Designing a minibinder against a Bacteroidota plasmid stabilization protein

A lone phenylalanine is the only aromatic residue in the site on our target, a plasmid stabilization protein from Bacteroidota. The rest of this mostly helical surface mixes aliphatic, polar and charged side chains. All structures and binding changes here are computed predictions, not experimental observations.

Target sequence: MNIEIRKSFEKDALRLPAPMQVQLSKLIETLIQAKQLSEISSCKKLSGYKNAYRIRMGTYRIGFLFEKETIELVRVLGRKEIYRYFP

Starting binder, 83 residues: MSPEEIFRLVEAAMRGDEEAFRRLARADGVNPDDVKPFFELLQRPDPSEEDYREAVRRAGSDGRFEAFAQQLFFLQKMARLRR

In silico complex, binder last:
Amino acid sequence: MNIEIRKSFEKDALRLPAPMQVQLSKLIETLIQAKQLSEISSCKKLSGYKNAYRIRMGTYRIGFLFEKETIELVRVLGRKEIYRYFP
Amino acid sequence: MSPEEIFRLVEAAMRGDEEAFRRLARADGVNPDDVKPFFELLQRPDPSEEDYREAVRRAGSDGRFEAFAQQLFFLQKMARLRR
């Protein structure tokens, strides 16, 4: 699948601890190689939104938009913060 | 250092700009001469996490080397996505 990153995501990701940055890099590679979102077991669609999803990564959550085989990474925040700021 | 400057330095180092690499290392409190293999890895198209971990093992038991290598692996991946 295609991956696009938003500037907000870049900013969030740079603030992650180095071990979490490594985990994020591996997760992104998994997303690139996957053919469909159902292959991602920790992925959940958000009710009330057309194309918004979350992936669990330890104590962090990745918020993304998905359309036509393209994942747009929007935020990576702690569990409590992602609910407030994503979508 | 701003996100824009960080990625500017990473992209330059990936193209072989040694001074850009040295600035990244010094920003992490690492003597660039102690981690010269990391600069060589950045110049490869897509080195693995294991490539960086092996370079850390050869450089020595300094936790700053591991943290810097982890950051470089991440930054290189992100820089490739920005294209």
């Amino acid at each position: 699948m295609n991956i696009e990153i938003r500037k907000s995501f870049e900013k969030d990701a740079l603030r992650l601890p180095a071990p979490m940055q490594v985990q994020l890099s591996k997760l992104i590679e998994t997303l690139i190689q996957a053919k469909q979102l159902s292959e991602i077991s920790s992925c959940k669609k958000l009710s009330g939104y057309k194309n918004a999803y979350r992936i669990r990564m330890g104590t962090y959550r990745i918020g993304f938009l998905f359309e036509k085989e393209t994942i747009e990474l929007v935020r990576v925040l702690g569990r409590k913060e992602i609910y407030r700021y994503f979508p | 250092m701003s996100p824009e400057e960080i990625f500017r330095l990473v992209e330059a180092a990936m193209r072989g700009d040694e001074e850009a690499f040295r600035r990244l290392a010094r920003a992490d409190g690492v003597n660039p001469d102690d981690v010269k293999p990391f600069f060589e890895l950045l110049q490869r198209p897509d080195p693995s996490e294991e490539d960086y971990r092996e370079a850390v093992r050869r450089a020595g038991s300094d936790g700053r080397f591991e943290a810097f290598a982890q950051q470089l692996f991440f930054l290189q991946k992100m820089a490739r996505l920005r294209r």

The binder meets the target mainly through helix 5, with help from helices 1 and 4. Each mutant carries replacements in the binder and is compared with the incumbent, the best design so far.

1. D51, on binder helix 4, makes no lasting contact with the target. Would D51E be a predicted gain or loss for binding? Result: A gain, and D51E is carried forward. Glutamate keeps the negative charge and also stays clear of the target, so contacts do not explain the improvement. Its greater preference for helices may contribute.

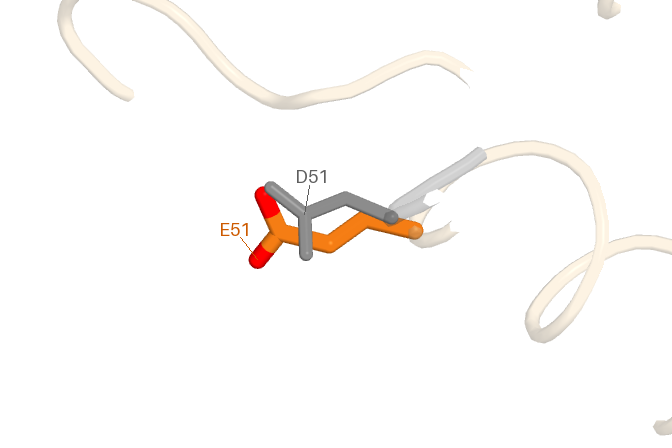
D51E, with the old side chain gray and the new one orange; target residues, blue in close-ups, are too distant to be drawn here. The close-ups each come from a single predicted structure, whose polar contacts are dashed; a bond that most other predictions lack is treated as absent in the text.

2. L81, on binder helix 5, nestles against target strand residues I3 and I5 and helical I28. Would L81Q make a stronger or weaker predicted binder? Result: Much weaker. The mutant cannot be placed reliably on the target. A polar amide is probably a poor partner for three isoleucines, which offer its hydrogen-bonding groups little in return for burial.

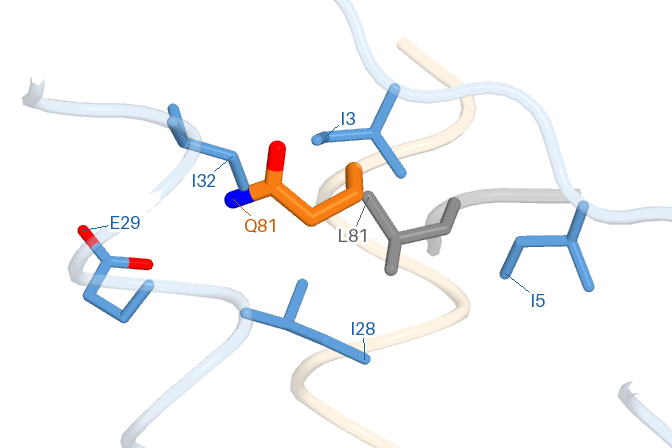
L81Q, overlaid on the earlier pose, with target I3, I5, I28, E29 and I32.

3. Binder F7, on helix 1, touches target E10 and L14. On binder helix 5, F73 meets target V22 and S25, while F74 meets target A13 and Q21. Are F7L, F73W and F74L together tolerated without loss of predicted affinity? Result: No, much is lost. No dependable binding arrangement emerges. Reshaping three aromatic contacts at once may spoil the fit, but no single replacement can be blamed.

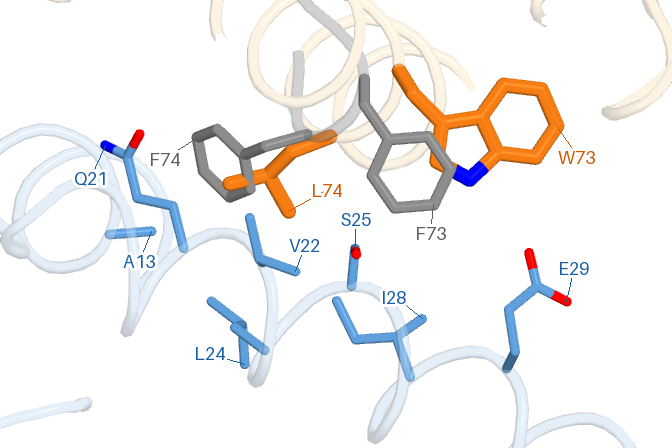
F74L and F73W, with target residues including A13, Q21, V22 and S25.

4. On binder helix 1, P3 and F7 both rest against target L14, and F7 also reaches target E10. Binder A67, on helix 5, grazes target A18. What is the expected effect of P3Y, F7A and A67F? Result: Expected to diminish binding greatly. The modelled complex is uncertain. Removing the ring at position 7 could leave a gap, while the added rings could crowd the interface.

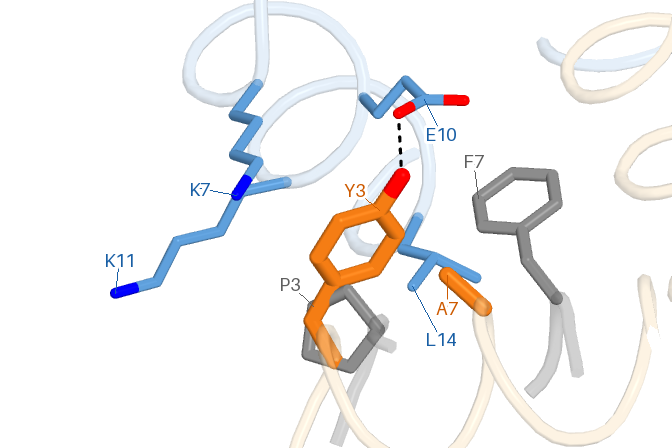
P3Y and F7A beside target K7, E10, K11 and L14.

5. Binder I6, on helix 1, leans on target L14, which L75 of binder helix 5 only brushes. Binder L81 sits against target I3, I5 and I28. Are I6F, L75F and L81D a predicted help, hindrance or neither? Result: A major hindrance. The binder finds no convincing position. Pressing a charged aspartate against isoleucines is a likely cause, consistent with L81Q, though the phenylalanines may add to the damage.

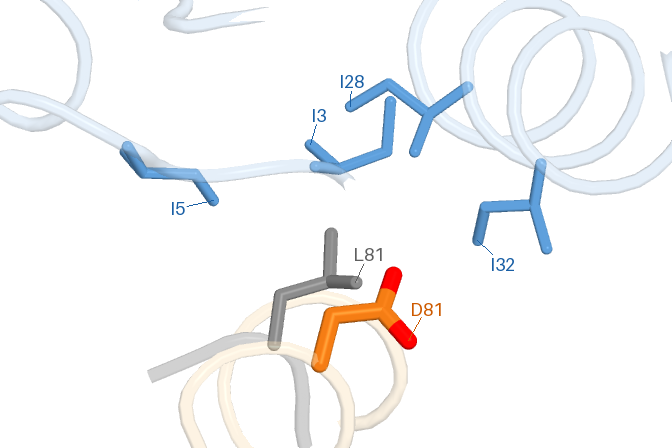
L81D, overlaid on the earlier pose, with target I3, I5, I28 and I32.

6. Binder F7 lays its ring against target E10 and L14. Would F7N alone be a gain or a loss for modelled binding? Result: A large loss. Asparagine only skims those residues. Binder K77 gains a salt bridge to target E29, but other contacts with target A18 and V22 disappear. The small polar side chain probably cannot replace the ring's broad nonpolar surface, letting the binder shift.

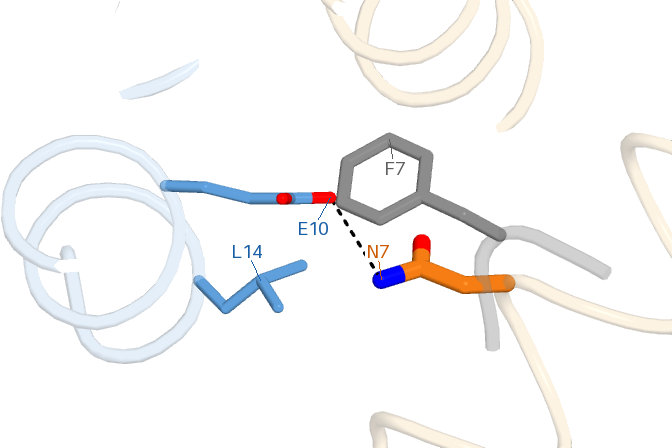
F7N beside target E10 and L14.

7. Q70, on binder helix 5, spans target A18 and V22. Would Q70V give a stronger or weaker predicted binder? Result: Far weaker. Valine retains only target V22, and binder E49 and F73 both lose touch with that residue. Although valine is nonpolar like this patch, its short, branched side chain may lack the necessary reach.

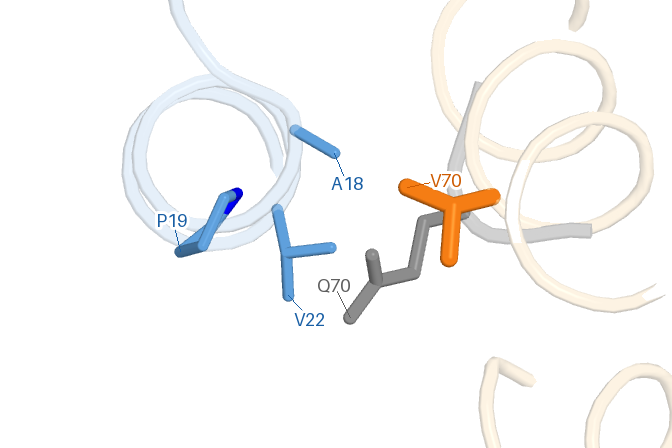
Q70V with target A18, P19 and V22.

8. Binder I6 touches target L14, binder Q70 covers target A18 and V22, and binder F74 lies against target A13 and Q21. Are I6F, Q70F and F74H tolerated without loss of computed affinity? Result: No, it falls sharply. There is no trustworthy complex to inspect. Histidine's polarity may be unwelcome at position 74, but its effect cannot be separated from those of the new phenylalanines.

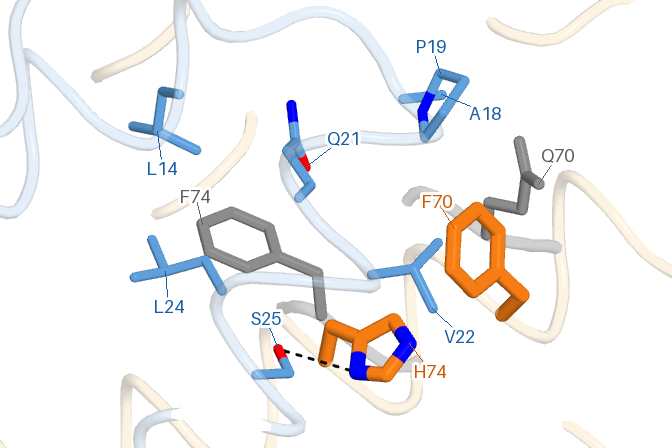
F74H and Q70F, with target residues including L14, A18, Q21 and V22.

9. On binder helix 1, P3 contacts target L14 and E4 just reaches target K7. Binder F74 adjoins target A13 and Q21. What effect is expected from P3L, E4Q and F74Y? Result: Expected to diminish binding severely. The binder's placement is unresolved. Tyrosine's extra hydroxyl may be hard to accommodate, though the changes near the start of helix 1 could also matter.

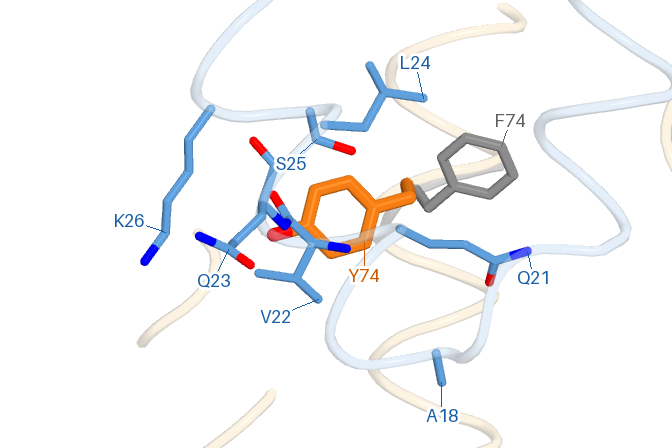
F74Y, overlaid on the earlier pose, with target residues including Q21, L24 and S25.

10. Binder F74 projects from helix 5 toward target A13 and Q21. Is F74I alone a help, a hindrance or neither for predicted binding? Result: A serious hindrance. No reliable bound structure is found, so nonpolar character is evidently not enough here. Isoleucine branches right beside the backbone, a shape that may fit this spot poorly.

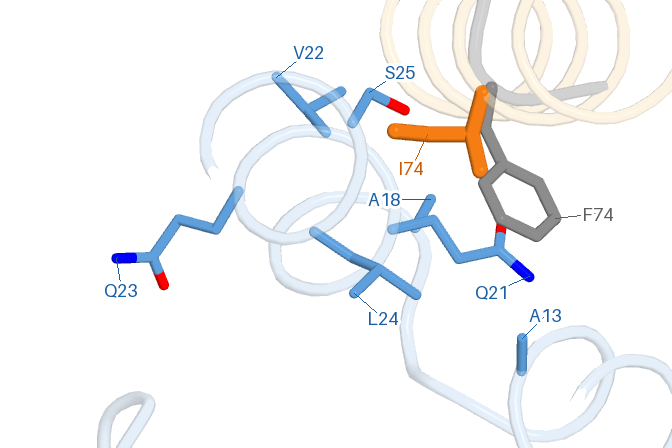
F74I, overlaid on the earlier pose, with target residues including A13, Q21 and L24.

11. E49, on binder helix 4, touches target V22 and forms a salt bridge with target K26. Would E49D be a predicted gain or loss? Result: A large loss. Aspartate holds neither contact, and binder Q70 and F73 lose packing too. New contacts from binder F74, L75 and K77 do not compensate. The charge is unchanged, so the likely problem is a side chain one carbon too short.

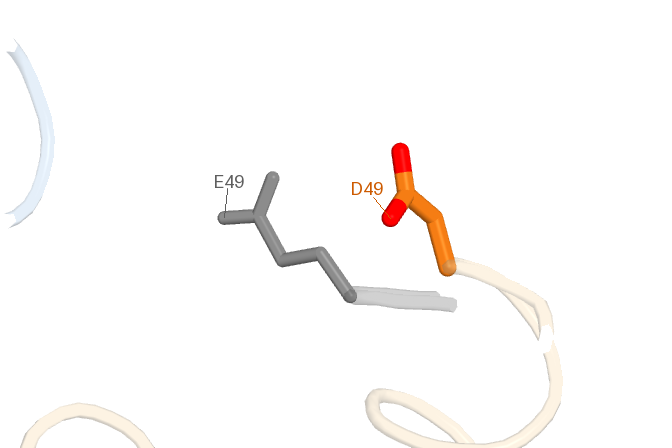
E49D, with the old binder overlaid on the new pose and no target residue near enough to draw.

12. Binder E49 engages target V22 and K26. On binder helix 5, Q71 lightly touches target A18 and Q21, and F74 rests on target A13 and Q21. Would E49A, Q71V and F74S make a stronger or weaker modelled binder? Result: Much weaker. The complex has no well-defined arrangement. Losing both a salt bridge and a large nonpolar side chain is a plausible cause, while valine's share is unknown.

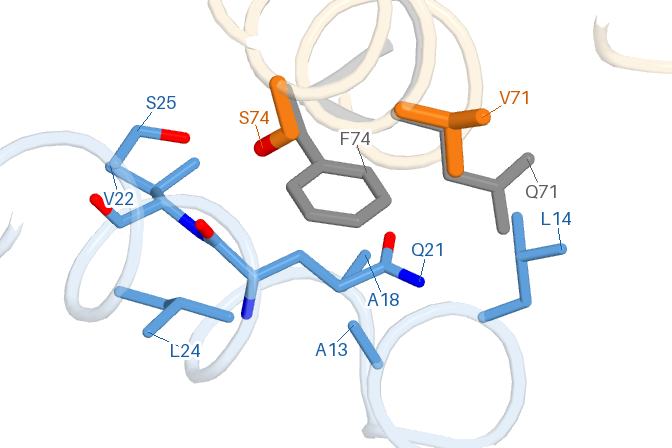
F74S and Q71V, overlaid on the earlier pose, with target residues including A13, A18 and Q21.

13. Binder F7 covers target E10 and L14. Is F7V tolerated without loss of predicted affinity? Result: No, the loss is large. Valine touches target E10 but misses L14. Binder E4 gains a salt bridge to target K11, while binder E49 loses its bridge to target K26. Together with F7N, this suggests that size matters at position 7, whether or not the replacement is polar.

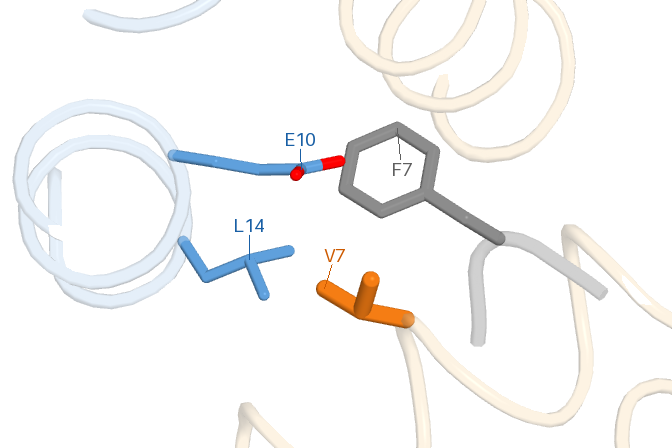
F7V beside target E10 and L14.

14. Binder F73 lies along target V22 and S25. What is the expected effect of F73W alone? Result: Expected to enhance binding, so it joins D51E in the incumbent. Tryptophan leaves target V22 and covers S25, K26 and E29. Salt bridges form from binder K77 to target E29 and from binder E4 to target R15, although some packing elsewhere is lost. The larger ring may suit the carbon stems of the target's charged side chains.

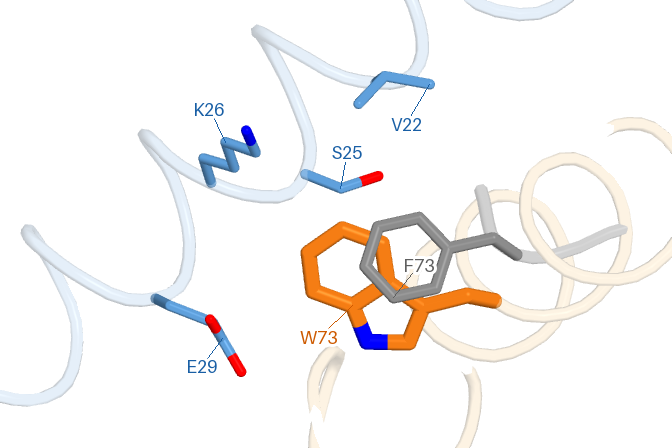
F73W with target V22, S25, K26 and E29.

15. Binder D46, in a loop, has no persistent target contact. Binder Q70 now touches only target V22, and binder F74 still meets target A13 and Q21. Are D46N, Q70W and F74L a predicted help, hindrance or neither? Result: A help, and all three are kept. Binder N46 grazes target E29, W70 spans target A18 and V22, and L74 contacts target Q21 and L24. Binder I6 and L75 take over target L14 from F7, and binder W73 loses target E29. Tryptophan may supply the reach that valine lacked, and leucine, branching farther out, may fit where isoleucine did not. None earns sole credit, and F74L also appeared in the unsuccessful third mutant, so its company matters.

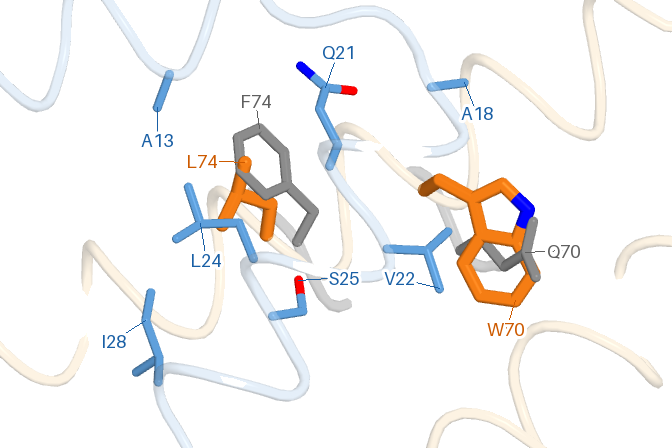
F74L and Q70W, with target residues including A18, Q21, V22 and L24.

16. Binder E49 now meets the target only through its salt bridge with K26. Would E49Y be a gain or a loss for computed binding? Result: A large loss, and the incumbent stands. The mutant has no credible bound position. Neutral, bulky tyrosine cannot form the salt bridge, which probably accounts for the drop.

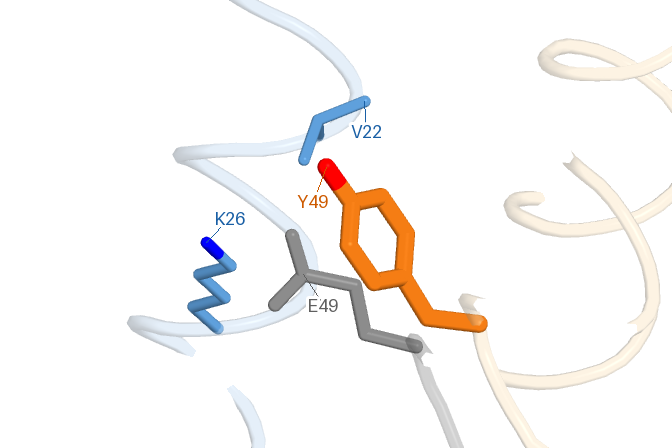
E49Y beside target V22 and K26.

The best design overall is mutant 15, carrying D46N, D51E, Q70W, F73W and F74L. It is predicted to bind far better than the starting binder, and its interface is modelled with confidence.

Final sequence: MSPEEIFRLVEAAMRGDEEAFRRLARADGVNPDDVKPFFELLQRPNPSEEEYREAVRRAGSDGRFEAFAWQLWLLQKMARLRR

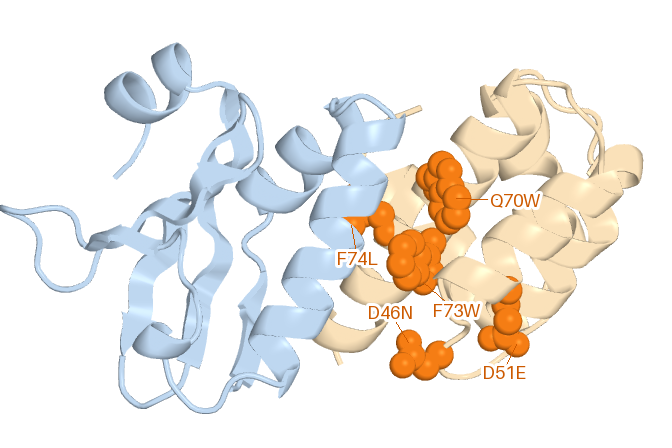
The whole final complex, with the target pale blue, the binder pale orange and the side chains that differ from the start as orange spheres.

The predictions favor a largely nonpolar face on binder helix 5. Leucine at 81 suits the target's I3, I5 and I32. Tryptophan is favored at 73, over target S25. Tryptophan at 70, over target A18 and V22, and leucine at 74, against target Q21 and L24, are supported only as part of a combination. Binder M78, never varied, covers target I5, A13 and the lone phenylalanine, F9. On binder helix 1, the predictions favor keeping F7 against target E10, with P3 and I6 meeting target L14.

Charge pairs complete the modelled interface. Glutamate at binder 49 appears to provide both the charge and the length to reach target K26. Binder K77 and R82 pair with target E29 and E10, though neither was tested. Away from the interface, glutamate is favored at binder 51. In the binder, the predictions argue against polar residues at 81, small ones at 7, valine at 70, isoleucine at 74, and shortening or neutralizing E49. Polar side chains at 74 also look unfavorable, though they were tried only alongside other replacements.